Shaping an antibody interface against an HMA domain

The starting design was an antibody Fv, a pair of heavy and light variable domains, that had no well-defined position on its target, an HMA domain-containing protein from Actinomycetes. All structures and binding effects described here were predicted by computation, not measured in a laboratory.

Target sequence: MSETTTYTVTGMTCEHCAASVTEEISELAGVEGVDVVVETGAVTVTSAAPLDESAVRAAVEEAGYALA

Starting design: VH: QVQLVQSGAEVKKPGASVKVSCKASGYTFTDYDINWVRQATGQGLEWMGWIYRSGRFTGYAQKFQGRVTMTRNTSISTAYMELSSLRSEDTAVYYCARFYYQGIISYFDYWGQGTTVTVSS VL: QSVLTQPPSVSAAPGQKVTISCSGSSSLFGRNTVSWYQQLPGTAPKLLIYDDNKRPSGIPDRFSGSKSGTSATLGITGLQTGDEADYYCGTSNSDPDNAYVFGGGTKLTVL

Structure prediction before any mutation:
Amino acid sequence: MSETTTYTVTGMTCEHCAASVTEEISELAGVEGVDVVVETGAVTVTSAAPLDESAVRAAVEEAGYALA
Amino acid sequence: QVQLVQSGAEVKKPGASVKVSCKASGYTFTDYDINWVRQATGQGLEWMGWIYRSGRFTGYAQKFQGRVTMTRNTSISTAYMELSSLRSEDTAVYYCARFYYQGIISYFDYWGQGTTVTVSS
Amino acid sequence: QSVLTQPPSVSAAPGQKVTISCSGSSSLFGRNTVSWYQQLPGTAPKLLIYDDNKRPSGIPDRFSGSKSGTSATLGITGLQTGDEADYYCGTSNSDPDNAYVFGGGTKLTVL
Repeated sequence: MSETTTYTVTGMTCEHCAASVTEEISELAGVEGVDVVVETGAVTVTSAAPLDESAVRAAVEEAGYALA
Repeated sequence: QVQLVQSGAEVKKPGASVKVSCKASGYTFTDYDINWVRQATGQGLEWMGWIYRSGRFTGYAQKFQGRVTMTRNTSISTAYMELSSLRSEDTAVYYCARFYYQGIISYFDYWGQGTTVTVSS
Repeated sequence: QSVLTQPPSVSAAPGQKVTISCSGSSSLFGRNTVSWYQQLPGTAPKLLIYDDNKRPSGIPDRFSGSKSGTSATLGITGLQTGDEADYYCGTSNSDPDNAYVFGGGTKLTVL
């Protein structure tokens, strides 16, 4: 059963930014999909199992943004 | 020294395709996105689309959807833009440009020399 | 549709100051910083100003930029005939079908 969790990411203002966040989160183990809405900062992650929030935070920071 | 060197001028007939190359040097190619911008004679800059630094993502301006393909070959530090079903209004100079972004800051810091594509019957 | 509006042309005499405006919506200008590009006749565009008001290496300080609200301004003092060019503002956008927006361009004539 897939898990879906929505995070708020601050600092994204463009579609190029969304691509960076998507790539970094997609590299985490068990991630099946990432949906980014730049207008709100909403990042919805679909995964095989619940993700470790610290891993998601690290991925977002690697892309150059911050998890709220 | 960062440099983007584009392929030479092309003359095409309506309905044909053109593929323009953009070879990068002087920087780590996979650290930057490439965008394509065109300019018809006496006209302004028209953004066509971009390809993500890894090549995983692309985005195209609505007017080119279905006619444009942007790719990159990281082993030879080269980006490509292919435009199909050419029309006379596609006559323009086509530029590749390196795109920098961090947070809310973004800009094109290095541009290729331009490739003239002429579409005539 | 997101648009950056520039006057089509401006002119001034050598040695004078000129400003070039760039107007956009609050959704466009309230999110990303503005860059300016200079295009000399027959050449590729060149980055002139980034992050609203910063100059890359090699750009003289007589070129300046500012942004306030929904308007950005390029200032050029001590005009020289070599400044005759087209000038474009640009900024990133959140629309996947329009991820970067250029202004329509302003032709500067030095009389």

Residues are numbered sequentially along each chain. Antibody residues are marked heavy or light, and the parent sequence is the best design at the time of each trial.

Trial 1 put threonine in place of light Asn32 in CDR-L1, a residue with no assignable contacts. Predicted affinity rose sharply, and the variant became the parent sequence. The antibody now took up a defined position, with light Thr32 against target Thr13. Threonine's methyl group may have offered a better packing surface than the polar amide of asparagine.

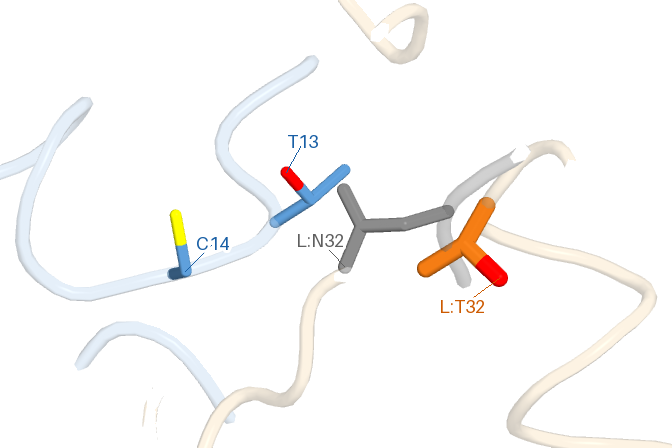
Threonine (orange) in place of light Asn32 (gray), with target Thr13 and Cys14 in blue. Throughout, dashed lines are the polar contacts of just the one model drawn; the text counts only contacts that most of the models share.

Trial 2 introduced valine in place of heavy Tyr52, leucine in place of heavy Phe99 and phenylalanine in place of heavy Ile104. The tyrosine had covered Ala19, Ser20 and Glu23 on a target helix, hydrogen bonding to the glutamate. Heavy Phe99 had touched target His16, and heavy Ile104 target Gly11 and Thr13. The calculation strongly disfavored the set. No reliable binding arrangement remained, perhaps because two aromatic contacts with the helix were removed together.

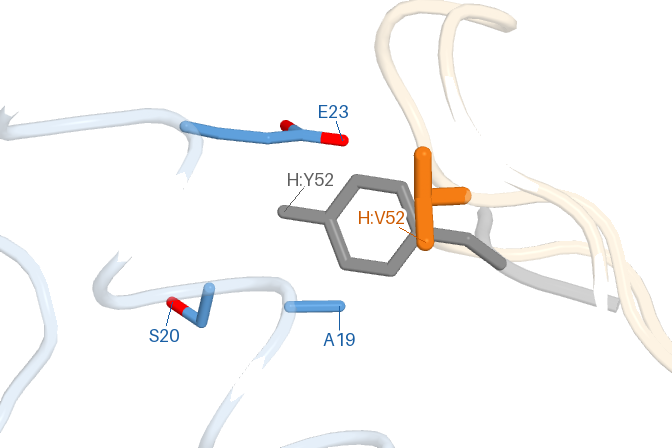
Valine in place of heavy Tyr52, with target Ala19, Ser20 and Glu23.

Trial 3 combined isoleucine in place of heavy Tyr52, tyrosine in place of heavy Phe57 and phenylalanine in place of heavy Tyr101. All three had met that helix: heavy Phe57 at target Ala19 and Thr22, and heavy Tyr101 at target His16 and Cys17, with hydrogen bonds to Ser20 and the His16 backbone. The variant was predicted to bind far more weakly, and its position was uncertain. Losing two tyrosine hydroxyls may have contributed.

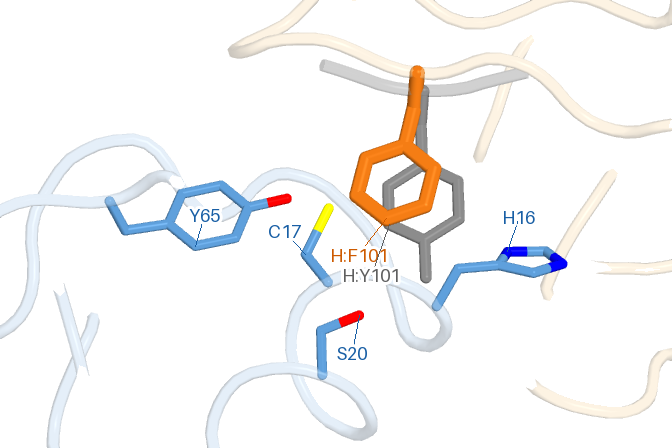
Phenylalanine in place of heavy Tyr101, with target His16, Cys17, Ser20 and Tyr65.

Trial 4 put tyrosine in place of heavy Gly103 and arginine in place of heavy Ile104, both in CDR-H3. The glycine had only grazed target Gly11, Thr13, Cys17 and Tyr65, while the isoleucine rested on the first two. The pair was computed to be favorable and was carried forward. Heavy Tyr103 lay against target Thr10, Gly11 and Tyr65 and hydrogen bonded to Thr10, while heavy Arg104 formed a backbone-to-backbone hydrogen bond with target Gly11. Elsewhere, heavy Asn35 gained packing with target His16, and heavy Tyr101 lost its bond to target Ser20. The new ring plausibly filled space beside the target's loops, although neither substitution was tested alone.

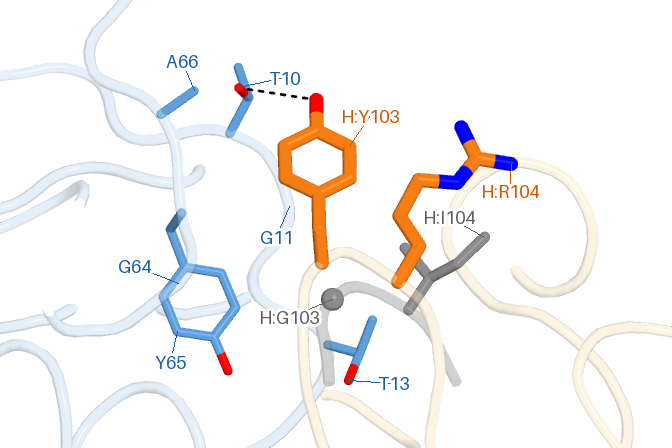
Tyrosine in place of heavy Gly103 and arginine in place of heavy Ile104, with target Thr10, Gly11 and Tyr65.

Trial 5 tested asparagine in place of heavy Arg56, which had skimmed target Glu23 and Ser26, and valine in place of heavy Tyr103, the new loop contact. Predicted affinity fell steeply, leaving no dependable model of the complex. Valine probably could not match the tyrosine's reach, and removing a positive charge near a glutamate may also have mattered.

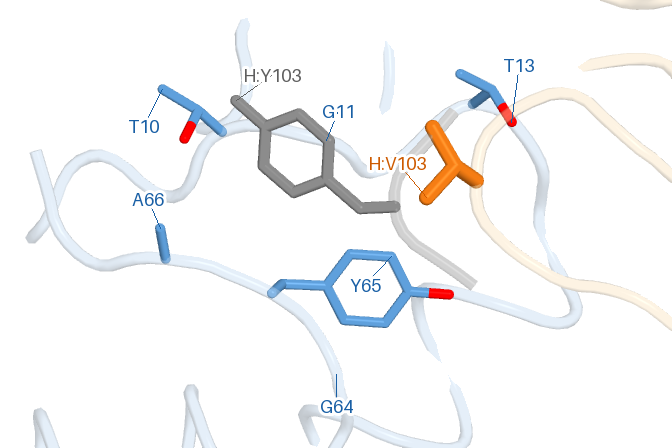
Valine in place of heavy Tyr103, with target Thr10, Gly11 and Tyr65.

Trial 6 put arginine in place of the same heavy Tyr103, glycine in place of heavy Gln102 and isoleucine in place of light Arg31. The glutamine had brushed target Gly11, Gly64 and Tyr65, and light Arg31 target Thr13 and Glu39. This combination was computed to be highly unfavorable. Its contacts were unresolved, but the missing ring and a more flexible CDR-H3 were possible causes.

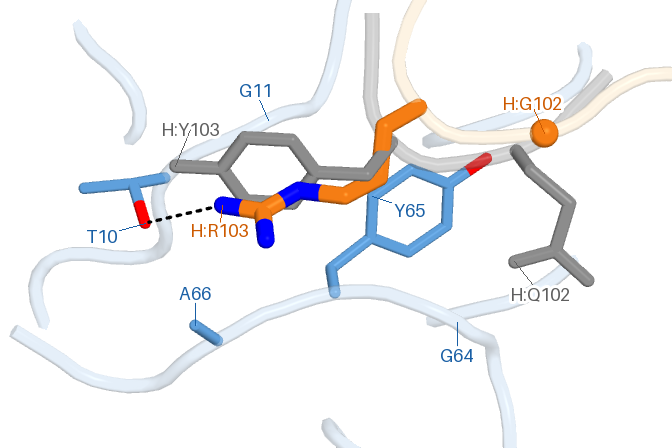
Arginine in place of heavy Tyr103 and glycine in place of heavy Gln102, with target Thr10, Gly11 and Tyr65.

Trial 7 introduced aspartate in place of heavy Ser106, a CDR-H3 residue with no consistent target contact. Predicted affinity was essentially unchanged, so the parent sequence stayed. The aspartate hydrogen bonded to target Thr13 and heavy Phe99 reached target Cys14, but light Ser94 lost a backbone hydrogen bond with target Thr13. The gains and the loss may have cancelled.

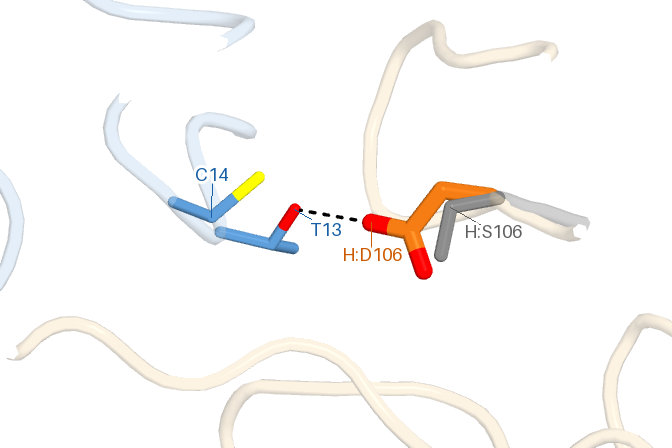
Aspartate in place of heavy Ser106, with target Thr13 and Cys14.

Trial 8 used glutamine in place of heavy Asn35, phenylalanine in place of light Ser92 and valine in place of light Ala99. The asparagine had packed against and hydrogen bonded to target His16. In CDR-L3, the serine had met target Thr13 and Cys14, and the alanine had lightly touched target Cys14, Glu15 and His16. Binding was predicted to be much weaker, with no settled orientation. All three side chains grew, which suggested crowding at the center of the interface.

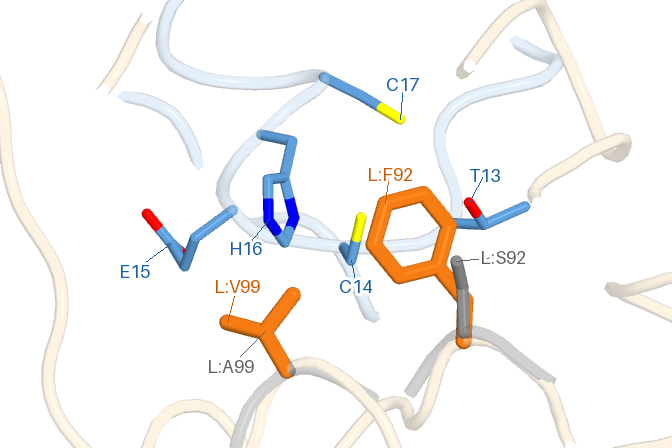
Phenylalanine in place of light Ser92 and valine in place of light Ala99, overlaid on the parent's pose, with target Thr13, Cys14 and His16.

Trial 9 put asparagine in place of heavy Trp50, which had spanned target Glu15, His16 and Ala19 from CDR-H2. This single substitution was strongly disfavored by the calculation, and the antibody could no longer be placed reliably. A small amide presumably could not replace the broad indole surface on the helix.

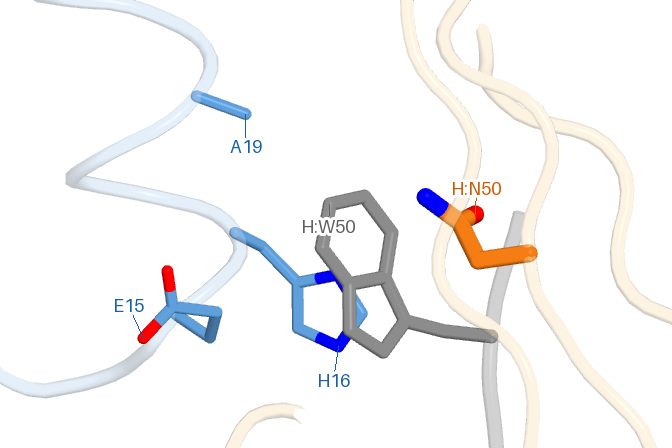
Asparagine in place of heavy Trp50, with target Glu15, His16 and Ala19.

Trial 10 combined arginine in place of heavy Ser54, asparagine in place of heavy Gln102 and phenylalanine in place of light Ala99. Each had made only glancing contact: the serine with target Glu23, the glutamine near target Tyr65 and the alanine near target Glu15. Predicted affinity dropped sharply, and no clear complex emerged. The parent's faint contacts did not explain so large an effect, although light position 99 may have lacked room for a ring.

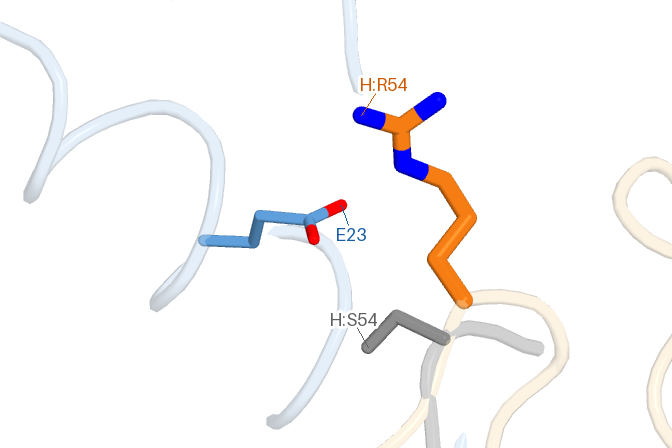
Arginine in place of heavy Ser54, overlaid on the parent's pose, with target Glu23.

Trial 11 isolated phenylalanine in place of heavy Tyr101, which rested on target His16 and Cys17. The variant was predicted to bind far more weakly and lost its defined position. Only a hydroxyl had been removed, so that group appeared important. The contacts did not show why, since this tyrosine no longer had an evident hydrogen bond to the target in the parent sequence.

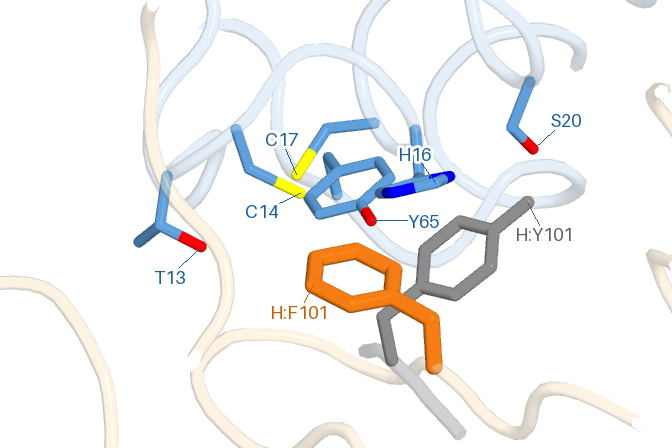
Phenylalanine in place of heavy Tyr101, with target His16, Cys17 and Ser20.

Trial 12 tested aspartate in place of heavy Tyr52, the ring over target Ala19, Ser20 and Glu23. The substitution was computed to be very unfavorable. No trustworthy contacts could be assigned, but aspartate probably both gave up packing and brought a repelling charge near target Glu23.

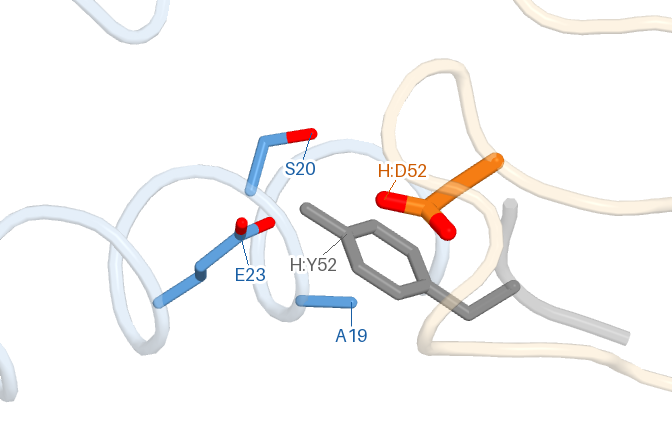
Aspartate in place of heavy Tyr52, with target Ala19, Ser20 and Glu23.

Trial 13 put proline in place of heavy Asp33, glycine in place of heavy Tyr52 and valine in place of heavy Tyr103. These residues had touched, respectively, target His16, the helix around target Ser20 and the loops at target Thr10 and Tyr65. Predicted affinity fell greatly, and the binding geometry became uncertain. Two lost rings were a likely cause, and proline may also have distorted CDR-H1.

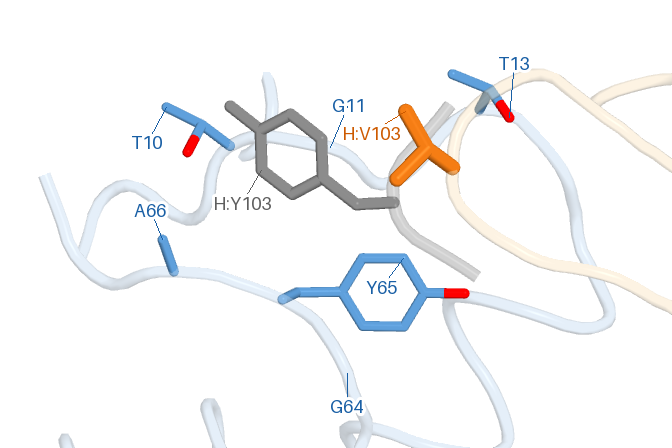
Valine in place of heavy Tyr103, with target Thr10, Gly11 and Tyr65.

Trial 14 introduced glutamate in place of heavy Gln102, aspartate in place of heavy Ser106 and isoleucine in place of light Phe29. The glutamine had brushed target Gly11, Gly64 and Tyr65, while the others made no lasting contact. The variant was predicted to bind more tightly and became the parent sequence.

As in trial 7, heavy Asp106 hydrogen bonded to target Thr13, heavy Phe99 reached target Cys14, and light Ser94 lost its backbone bond. This time, light Arg31 also gained a hydrogen bond to the backbone of target Thr13. Heavy Glu102 stayed peripheral, and light Ile29 made no consistent contact. Because the aspartate alone had been neutral, the gain probably required one or both accompanying substitutions, perhaps through a small shift of CDR-L1.

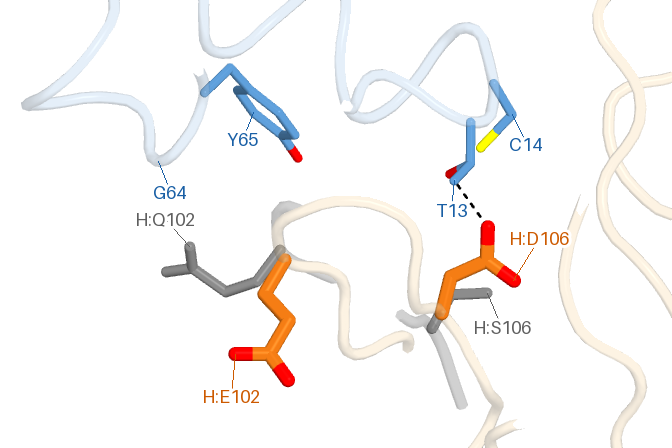
Glutamate in place of heavy Gln102 and aspartate in place of heavy Ser106, with target Thr13, Cys14, Gly64 and Tyr65.

Trial 15 put glutamine in place of heavy Tyr52, which still covered target Ala19, Ser20 and Glu23. The calculation disfavored it. Glutamine kept the hydrogen bond to target Glu23 but not the packing. Heavy Tyr101 regained its bond to target Ser20, while heavy Asn35 lost packing with target His16. The retained bond may explain why glutamine cost less than aspartate had, yet the ring apparently mattered too.

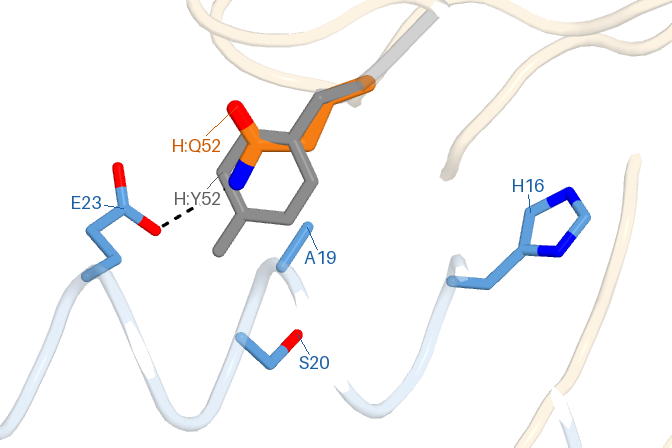
Glutamine in place of heavy Tyr52, with target His16, Ala19, Ser20 and Glu23.

Trial 16 tested phenylalanine in place of light Asn93, at the fringe of target Thr13 and Cys14. Predicted affinity fell. The phenylalanine made the same marginal contacts, so its larger surface added no packing, and the contacts offered no reason for the decline.

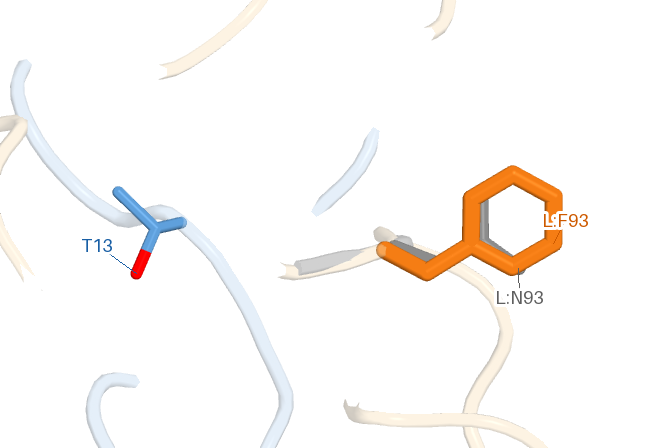
Phenylalanine in place of light Asn93, with target Thr13.

Trial 17 combined tyrosine in place of heavy Asp33, methionine in place of heavy Phe99 and lysine in place of light Ser92. Both heavy residues had touched target His16, the phenylalanine also meeting Cys14. The serine had fitted against target Thr13 and Cys14, hydrogen bonding to the threonine's backbone. The set was strongly disfavored by the calculation and gave no consistent placement. Lysine may have been too long for the serine's niche, though the changes around target His16 could equally have been responsible.

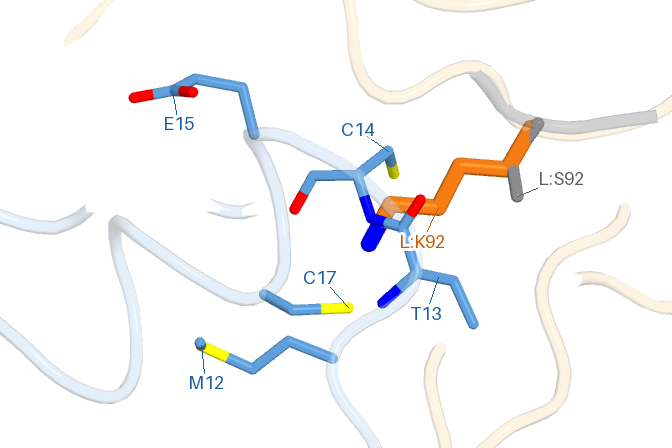
Lysine in place of light Ser92, overlaid on the parent's pose, with target Thr13, Cys14 and Glu15.

The best design was therefore that of trial 14, carrying heavy Glu102, Tyr103, Arg104 and Asp106 with light Ile29 and Thr32. It had a well-defined modelled interface and was predicted to bind far more tightly than the starting design.

Final design: VH: QVQLVQSGAEVKKPGASVKVSCKASGYTFTDYDINWVRQATGQGLEWMGWIYRSGRFTGYAQKFQGRVTMTRNTSISTAYMELSSLRSEDTAVYYCARFYYEYRIDYFDYWGQGTTVTVSS VL: QSVLTQPPSVSAAPGQKVTISCSGSSSLIGRTTVSWYQQLPGTAPKLLIYDDNKRPSGIPDRFSGSKSGTSATLGITGLQTGDEADYYCGTSNSDPDNAYVFGGGTKLTVL

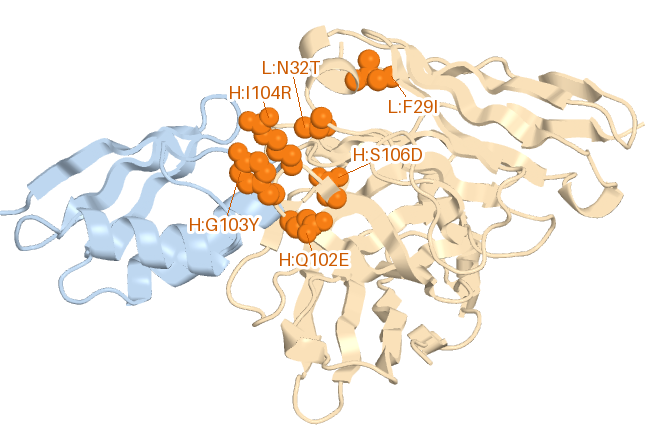
The final complex, with the target pale blue, the antibody pale orange and side chains that differ from the start as orange spheres.

Against this target, the predictions favor aromatic cover for the helix running from Glu15 to Glu23. Single substitutions supported heavy Trp50, Tyr52 and Tyr101, including the last one's hydroxyl, whereas heavy Phe57 and Phe99 were changed only in combinations. Polar residues completed this surface in the model: heavy Asp33 and Asn35 met target His16, and heavy Arg53 formed a hydrogen bond with target Ser20 and a salt bridge with Glu23.

At the target's loops, the predictions favor compact side chains and hydrogen-bond partners around Thr13. Light Thr32 gave the clearest predicted gain and was joined there by light Ser92, light Arg31 and heavy Asp106. Heavy Tyr103 and Arg104 were favored as a pair, supplying a ring for target Thr10 and Tyr65 and a backbone bond to Gly11. Light Ser94 and Pro96 extended the packing to target Val38, Glu39 and Glu15. The predictions argue against shrinking the interface aromatics, putting an acid at heavy position 52 beside target Glu23 and, less certainly, adding bulk to CDR-L3 near target Cys14.